# Mutating an antibody Fv against acyl carrier protein

The target is acyl carrier protein from Psychromonadaceae.

Target sequence: MDSLELKTLILEELNNIAPEIEPHEVPDDQDMRDALELDSMDFLNLVTAVSKRTQAAIPEADYPKVLTVNGMVEYLLNVLN

Starting Fv, numbered sequentially along each chain: VH: QVQLVQSGAEVKKPGSSVKVSCKASGGTSNKYIISWVRQAPGQGLEWMGWIYVADGKTNYAQKFQGRVIITADESSNTAYMELNSLKSEDTAVYYCAKMFYVINDRTGTAVDPYLKIWGQGTMVTVSS VL: DIVLTQTPLSLPVSLGDQASISCRSSQSLLDSNGNNRLHWYLQKPGQSPKLLIYKASNLQSGVPDRFSGSGSGTDFTLKISRVEAEDLGVYFCSQIDDSLRATFGAGTKLELK

Folding the sequences together gives this model.
């Protein structure tokens, strides 16, 4: 999977969690929790859904690395290599 | 929660025009695409065209080119479909649907589009 | 122009049956990133279409896991492991091209025997 595929996957799951969010208006380099007003359960649901679809483990210890869309894409590119 | 709410059913005479509205609620952006799809009684789905609500750009199916006009009022998040020179075969349920897509930043093109949220439909009956 | 051919057009079932619906595309729907641009909708009687499966195999939020989608390129399948009454209606496959033009299969009516 390349970066565009991973970004699309992340935005699909974000839109499932918060349908009011337009995918192409999500800021790529801001903490999604703050920029999109996601609570901790929403963010957990996002990480869980992305982890399931990509078959990539994202341990809780790594959550600080996946707070932005670009951070999550970079993390997944490294794991799925 | 995002919803598309369409205007009510209409009965029209041949040769007249109809204008159906589609209001998007539950979102705060006007940067999205609405597609129009119709379904004649007992028939399949037929794509008519789309509009990008923010700037009014459109694309029409060739079958409807010259008869359909799709417009939007970005301030009210409402799209409109107008079909002119109505015939009995234009009797159908008309749906609006909101597209999910992502933009490829390098090319500016839409990626992985699909029609995710549909309006409730508007029955248009064309009869003498 | 991309043509989607669904088979069967009518699928009589009993509740609890497994159901399988096919969609064949005139052109490959596999993009350069390995994604299949084929989607499935259910239209229940008197209702608008509802998205069930996007990009061949991804279940839309709220869709029960008795639904599954598979296939690649030109041949795609939707399966229901155990048909329930709420699953009855017409199933459409669909694709959207690079100009955002949509096409639909003719539909498969899932109905009781």
């Amino acid at each position: 999977m390349d970066s565009l595929e991973l970004k699309t996957l992340i935005l699909e799951e974000l839109n499932n969690i918060a349908p009011e969010i337009e995918p192409h208006e999500v800021p790529d380099d801001q903490d999604m929790r703050d920029a999109l007003e996601l609570d901790s359960m929403d963010f957990l649901n996002l990480v869980t859904a992305v982890s399931k679809r990509t078959q990539a483990a994202i341990p809780e210890a790594d959550y600080p690395k996946v707070l932005t869309v670009n951070g999550m894409v970079e993390y997944l590119l490294n794991v799925l290599n | 929660q995002v919803q598309l709410v369409q205007s009510g059913a209409e009965v029209k005479k041949p040769g007249s025009s109809v204008k159906v509205s589609c209001k998007a609620s539950g979102g705060t952006s006007n940067k999205y695409i609405i597609s129009w799809v119709r379904q004649a009684p007992g028939q399949g789905l037929e794509w008519m065209g789309w509009i990008y609500v923010a700037d009014g750009k459109t694309n029409y199916a060739q079958k409807f080119q010259g008869r359909v006009i799709i417009t939007a009022d970005e301030s009210s998040n409402t799209a409109y479909m107008e079909l002119n020179s109505l015939k009995s075969e234009d009797t159908a349920v008309y749906y609006c649907a909101k597209m999910f897509y992502v933009i490829n930043d390098r090319t500016g093109t839409a990626v992985d589009p699909y029609l995710k949220i549909w309006g409730q439909g508007t029955m248009v009956t064309v009869s003498s | 122009d991309i043509v989607l051919t669904q088979t069967p057009l009518s699928l009589p079932v009993s509740l609890g049956d497994q159901a399988s619906i096919s969609c064949r595309s005139s052109q490959s729907l596999l993009d350069s990133n390995g994604n299949n641009r084929l989607h499935w909708y259910l239209q229940k009687p008197g209702q608008s279409p509802k998205l069930l499966i996007y990009k061949a195999s991804n279940l839309q939020s709220g869709v029960p896991d008795r639904f599954s989608g598979s296939g690649s390129g030109t041949d795609f399948t939707l399966k229901i492991s155990r048909v329930e009454a709420e699953d009855l209606g017409v199933y459409f496959c669909s694709q959207i091209d690079d100009s955002l033009r949509a096409t639909f299969g003719a539909g498969t009516k899932l109905e009781l025997k």

Every structure here is computed, and every effect on binding is judged from those models rather than measured.

## Design 1: H:Asp112Asn

Is the H:Asp112Asn variant better, worse or the same at binding the target?

Prediction: About the same, so the starting design remains the reference. (H: and L: mark the binder's heavy and light chains; target residues have no prefix.)

In CDR-H3, H:Asp112 rests against Thr8, close to the like charge of Glu12. Asparagine keeps the contact and removes the charge, so that repulsion apparently costs little.

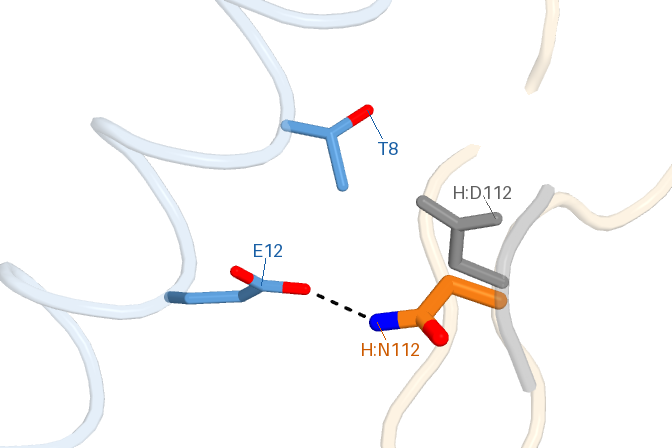
H:Asp112Asn near Thr8 and Glu12, with the old side chain gray, the new one orange and target residues blue. Dashes in these pictures mark polar contacts in a single prediction; some don't hold up in repeat predictions, and the text doesn't count them.

## Design 2: H:Thr28Lys and H:Val111Ile

Is binding lower or higher after H:Thr28Lys and H:Val111Ile?

Prediction: Higher. This design becomes the reference.

H:Thr28 in CDR-H1 has no lasting contact. Lysine lies against Glu20, forms a backbone-to-backbone hydrogen bond with it and makes a salt bridge to Glu37, so a long, positive side chain seems to suit these acidic loops. In CDR-H3, isoleucine meets Leu4 as valine does. The lysine has the clearer new contacts, but neither mutation is tested alone.

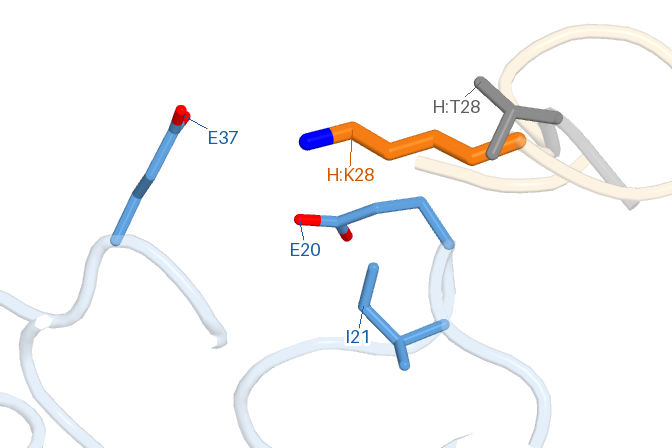
H:Thr28Lys with Glu20, Ile21 and Glu37.

## Design 3: H:Gly26His and H:Tyr101Arg

Would H:Gly26His and H:Tyr101Arg make the binder better?

Prediction: Probably not; it looks far worse, and the reference stands.

In the reference, H:Gly26 in CDR-H1 only grazes Glu20, while H:Tyr101 in CDR-H3 lies against His24. The variant yields no reliable model of the complex, so its contacts are unknown. Trading an aromatic ring for a flexible, charged chain may be costly, but the histidine could also contribute.

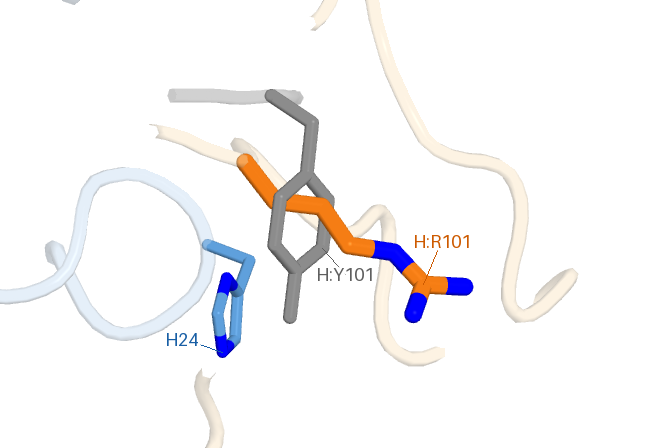
H:Tyr101Arg near His24, with the variant laid onto the reference's pose.

## Design 4: H:Arg106Asp and H:Ala110Pro

Do H:Arg106Asp and H:Ala110Pro compromise recognition of the target?

Prediction: No, recognition improves greatly. Both mutations join the reference.

Neither CDR-H3 position holds a steady contact before or after, so contacts do not explain the gain. Proline restricts the backbone and might steady the loop, and the charge reversal might alter its shape, but both ideas are conjecture.

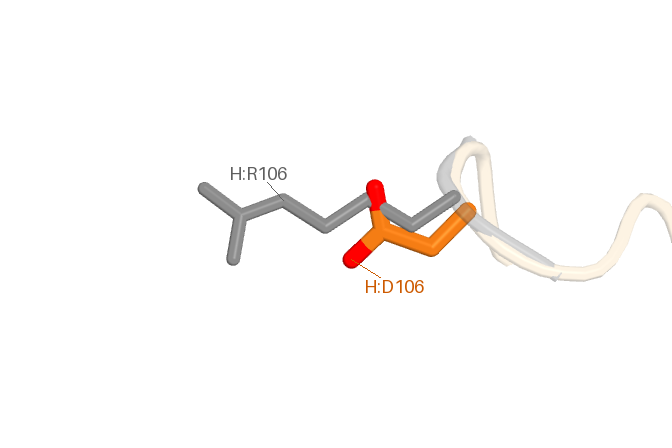
H:Arg106Asp, with no target residue close enough to draw.

## Design 5: H:Lys28Thr and L:Leu59Arg

Do H:Lys28Thr and L:Leu59Arg disrupt association with the target?

Prediction: Yes, association is severely disrupted. The reference is unchanged.

Threonine gives up the Glu37 salt bridge and the backbone hydrogen bond to Glu20, which it now merely brushes. L:59 in CDR-L2 has no steady contact as leucine or arginine. The lost lysine is the visible explanation, though an indirect effect of the arginine remains possible.

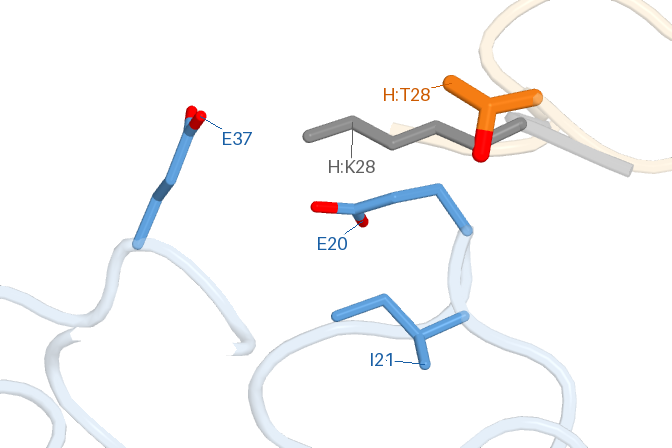
H:Lys28Thr with Glu20, Ile21 and Glu37.

## Design 6: L:Lys55His and L:Asn58Asp

Is the variant with L:Lys55His and L:Asn58Asp a stronger binder?

Prediction: No, it is much weaker, and the reference stays.

In CDR-L2, L:Lys55 forms a salt bridge with Glu12, which the shorter, mostly neutral histidine scarcely reaches. At L:58, aspartate turns a hydrogen bond with Arg53 into a salt bridge, but places negative charge near Glu12. Together the mutations probably match this acidic helix poorly. The distant bridge from H:Lys28 to Glu37 also disappears.

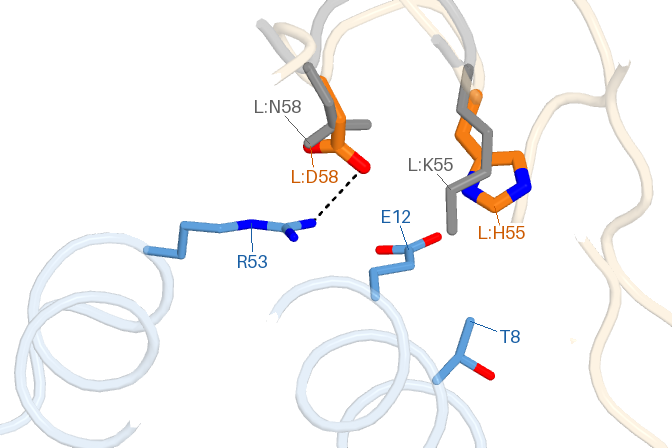
L:Lys55His and L:Asn58Asp with Thr8, Glu12 and Arg53.

## Design 7: H:Gly27Leu

Is the H:Gly27Leu variant better, worse or the same as the reference?

Prediction: Better. It becomes the new reference.

Glycine at this CDR-H1 position hardly reaches Glu20, whereas leucine settles against it. A glutamate has nonpolar carbons below its charged tip, and covering them may explain the gain. With only one mutation, the credit belongs to leucine.

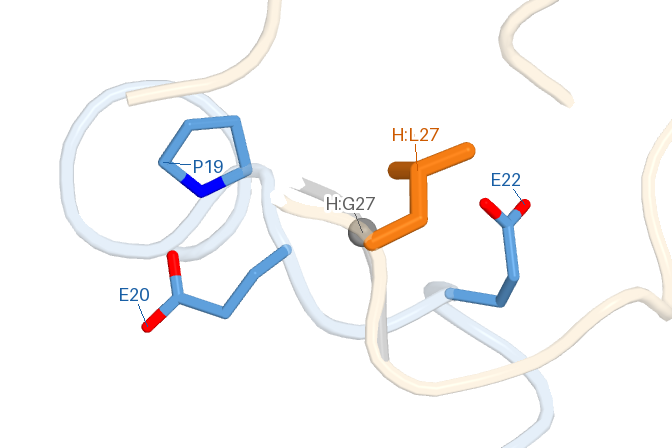
H:Gly27Leu with Pro19, Glu20 and Glu22.

## Design 8: H:Leu27Phe and H:Tyr32Ser

Is binding lower or higher after H:Leu27Phe and H:Tyr32Ser?

Prediction: Much lower, so neither mutation is kept.

Phenylalanine still meets Glu20, and serine replaces the packing of H:Tyr32 against Glu22 with a hydrogen bond. However, H:Lys28 loses its hold on both Glu20 and Glu37. A bulkier residue at H:27, a smaller one at H:32, or both may shift CDR-H1.

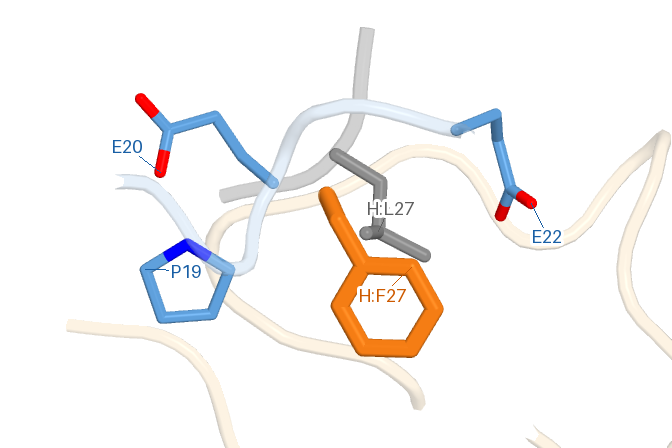
H:Leu27Phe with Pro19, Glu20 and Glu22.

## Design 9: H:Ile103Asn and H:Asp105Gln

Would H:Ile103Asn and H:Asp105Gln improve the binder?

Prediction: Probably not; it looks much worse. The reference holds.

In CDR-H3, asparagine still touches His24 but offers less nonpolar surface than isoleucine. Glutamine replaces the repulsion between H:Asp105 and Asp28 with a hydrogen bond, yet forfeits the salt bridge to Lys7. That bridge, the isoleucine or both seem to matter more than relieving the repulsion.

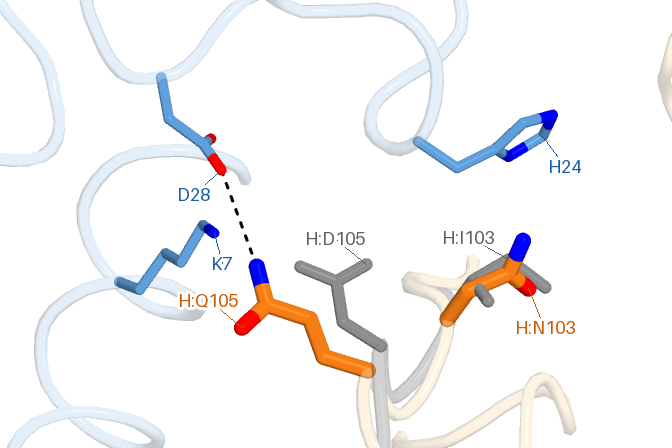
H:Asp105Gln and H:Ile103Asn with Lys7, His24 and Asp28.

## Design 10: H:Lys28Thr and H:Ile111Val

Do H:Lys28Thr and H:Ile111Val compromise recognition of the target?

Prediction: Yes, recognition is compromised, and the reference is retained.

This undoes Design 2. Here threonine keeps the backbone hydrogen bond and packing with Glu20, and adds another hydrogen bond to its backbone, but loses Ile21 and the Glu37 salt bridge. Valine, one carbon smaller than isoleucine, only skims Leu4 and Thr8. The longer side chains appear useful, though their shares cannot be separated.

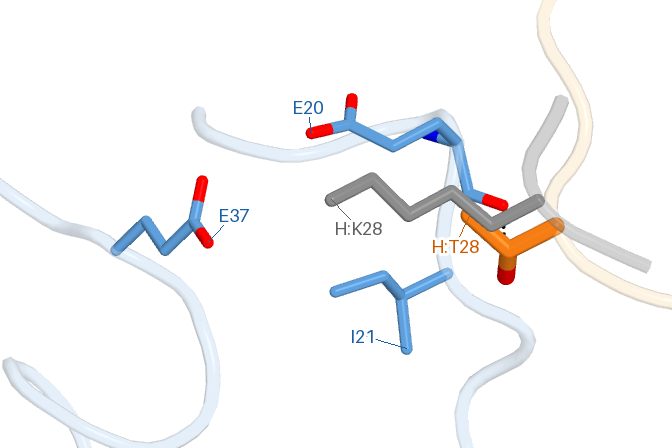
H:Lys28Thr alongside Glu20, Ile21 and Glu37.

## Design 11: H:Tyr32Asp and H:Lys98Leu

Do H:Tyr32Asp and H:Lys98Leu disrupt association with the target?

Prediction: Yes, severely. Both mutations are discarded.

Glu22 has two partners in the reference: H:Tyr32 lies against it and H:Lys98 in CDR-H3 forms a salt bridge. Leucine removes the bridge while aspartate brings a like charge close, probably leaving Glu22 poorly accommodated. CDR-H1 picks up other contacts with Glu22 and His24, but H:Lys28 loses Glu20 and Glu37.

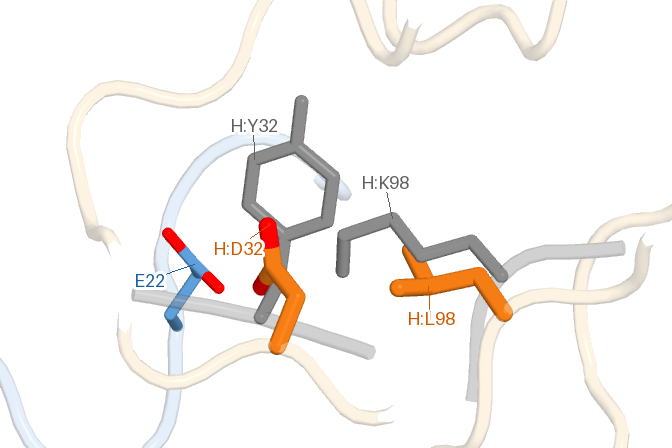
H:Tyr32Asp and H:Lys98Leu with Glu22.

## Design 12: H:Leu27Gly and H:Lys28Thr

Is the variant with H:Leu27Gly and H:Lys28Thr a stronger binder?

Prediction: No, it is far weaker. The reference stays.

Both starting residues return, and each only grazes Glu20. The backbone hydrogen bond, Ile21 contact and Glu37 salt bridge vanish, as do the contacts of H:Tyr32 with Glu22 and L:Gln60 with Asn16. L:Asn33 gains a contact with Glu5, evidently too little to compensate. This suggests that H:Leu27 and H:Lys28 together anchor CDR-H1.

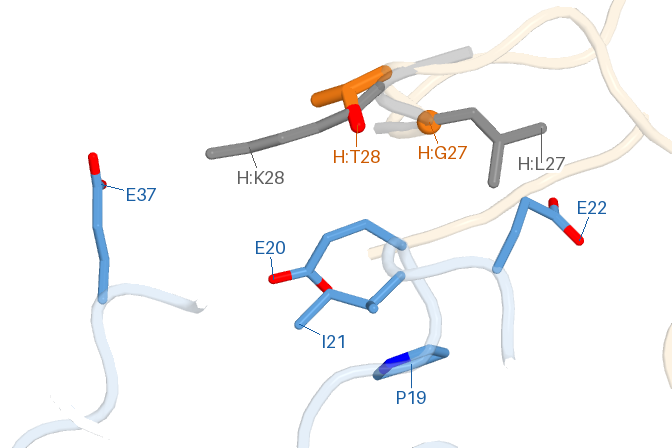
H:Lys28Thr and H:Leu27Gly with Pro19, Glu20, Ile21, Glu22 and Glu37.

## Design 13: L:Tyr54Glu

Is the L:Tyr54Glu variant better, worse or the same as the reference?

Prediction: Worse, so the tyrosine stays.

This framework tyrosine rests on Glu12 and hydrogen-bonds to Arg53. Glutamate gains a salt bridge with Arg53 but sets its charge beside Glu12. L:Asn58 also loses its hydrogen bond to Arg53, and L:Ser61 its contact with Asn16. A neutral ring with a hydroxyl seems better suited to sitting between opposite charges.

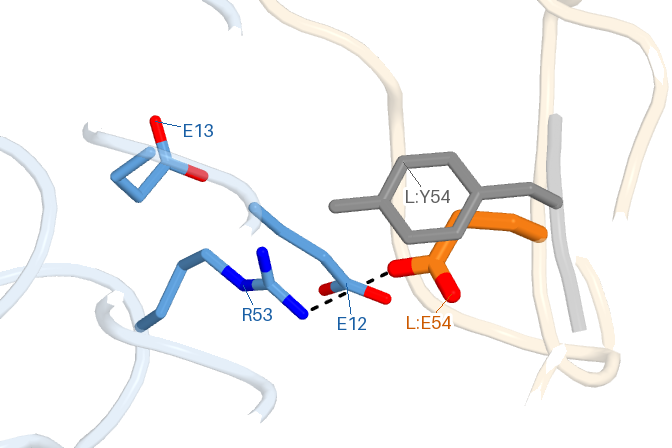
L:Tyr54Glu with Glu12, Glu13 and Arg53.

## Design 14: H:Gly26Lys and H:Tyr114Asp

Is binding lower or higher after H:Gly26Lys and H:Tyr114Asp?

Prediction: Far lower. The reference is unchanged.

Lysine, like glycine, only brushes Glu20 and forms no salt bridge. Aspartate gives up the faint contact of H:Tyr114 with Glu12, and H:Tyr101 loses His24. The mutated residues' own contacts hardly explain so large a drop; H:Tyr114 may help support CDR-H3.

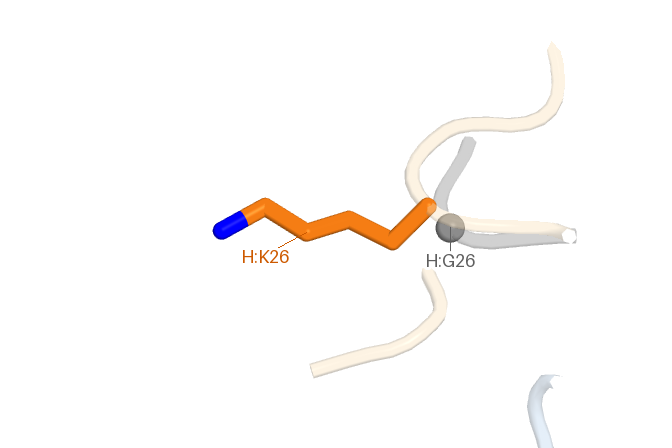
H:Gly26Lys, with no target residue close enough to draw.

## Design 15: H:Gly26Thr

Would H:Gly26Thr make the binder better?

Prediction: Probably not; it looks essentially unchanged, and the reference stands.

Threonine makes the same marginal contact with Glu20 as glycine. Glycine therefore seems dispensable here, which hints that the partner mutations drive the losses in Designs 3 and 14, although histidine and lysine are never tested alone.

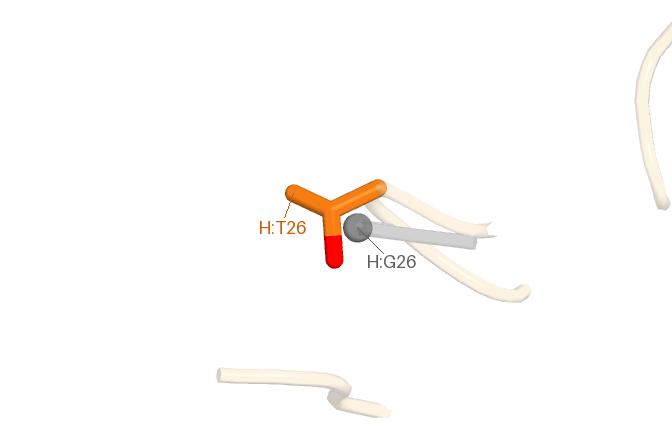
H:Gly26Thr, with no target residue near enough to show.

## Design 16: H:Tyr32Ser and L:Tyr54Arg

Do H:Tyr32Ser and L:Tyr54Arg compromise recognition of the target?

Prediction: Yes, recognition is badly compromised. Neither is carried forward.

Serine again swaps packing against Glu22 for a hydrogen bond. Arginine forms a salt bridge with Glu12 but sits near the like charge of Arg53, mirroring Design 13, and L:Lys55 loses its own bridge to Glu12. H:Lys31 and H:Ile103 lose contacts with His24. A new salt bridge from H:Lys31 to Glu25 and a hydrogen bond from H:Tyr114 to Glu12 apparently cannot make up the difference.

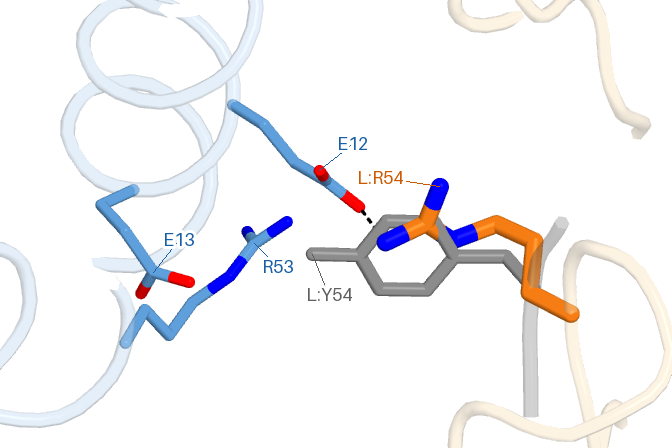
L:Tyr54Arg with Glu12, Glu13 and Arg53.

## Design 17: H:Gly26Ala and H:Phe100Val

Do H:Gly26Ala and H:Phe100Val disrupt association with the target?

Prediction: Yes, association is greatly disrupted. The reference is kept.

H:Phe100 in CDR-H3 spans Leu11, Glu12, Asn15 and Pro23, whereas valine reaches only Pro23. L:Gln60 also loses its hydrogen bond to Asn16. Alanine stays at the fringe of Glu20, like the tolerated threonine, so the missing ring is the likelier cause.

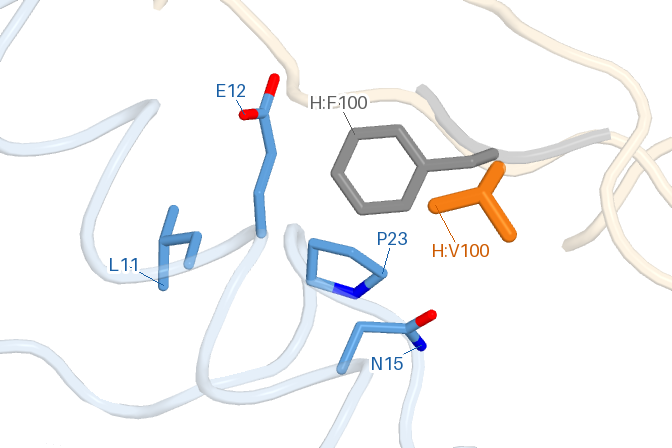
H:Phe100Val with Leu11, Glu12, Asn15 and Pro23.

## The final design

Design 7 is the best overall, carrying H:Gly27Leu, H:Thr28Lys, H:Arg106Asp, H:Ala110Pro and H:Val111Ile. It is predicted to bind far better than the start, with a confidently modelled interface.

Final sequence: VH: QVQLVQSGAEVKKPGSSVKVSCKASGLKSNKYIISWVRQAPGQGLEWMGWIYVADGKTNYAQKFQGRVIITADESSNTAYMELNSLKSEDTAVYYCAKMFYVINDDTGTPIDPYLKIWGQGTMVTVSS VL: DIVLTQTPLSLPVSLGDQASISCRSSQSLLDSNGNNRLHWYLQKPGQSPKLLIYKASNLQSGVPDRFSGSGSGTDFTLKISRVEAEDLGVYFCSQIDDSLRATFGAGTKLELK

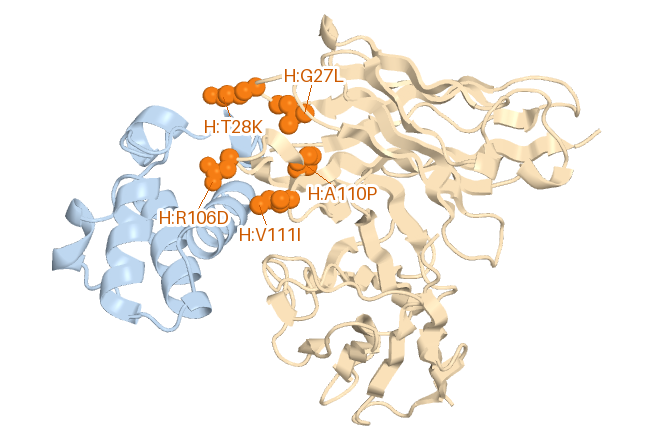
The final complex, with the target pale blue, the binder pale orange and side chains that differ from the start as orange spheres.

## What this target wants from a binder

Along the acidic stretch from Glu20 to Glu22, the predictions favor leucine at H:27, a long positive side chain at H:28 reaching Glu37, and H:Tyr32 with H:Lys98 around Glu22.

In CDR-H3, they favor a large aromatic at H:100, aromatic and nonpolar residues at H:101 and H:103 against His24, isoleucine at H:111 against Leu4, and an acid at H:105 facing Lys7. H:Asp106 and H:Pro110 help as a pair without steady target contact. On the light chain, they favor neutral L:Tyr54 and L:Asn58 beside Arg53, with positive L:Lys55 meeting Glu12. Most of these preferences come from paired mutations, so individual contributions are uncertain.

The predictions argue against shrinking the contacting aromatics, removing the reference's salt bridges, or adding a charge between Glu12 and Arg53, where attracting one risks repelling the other. Threonine at H:26 and asparagine at H:112 appear tolerated but offer no gain.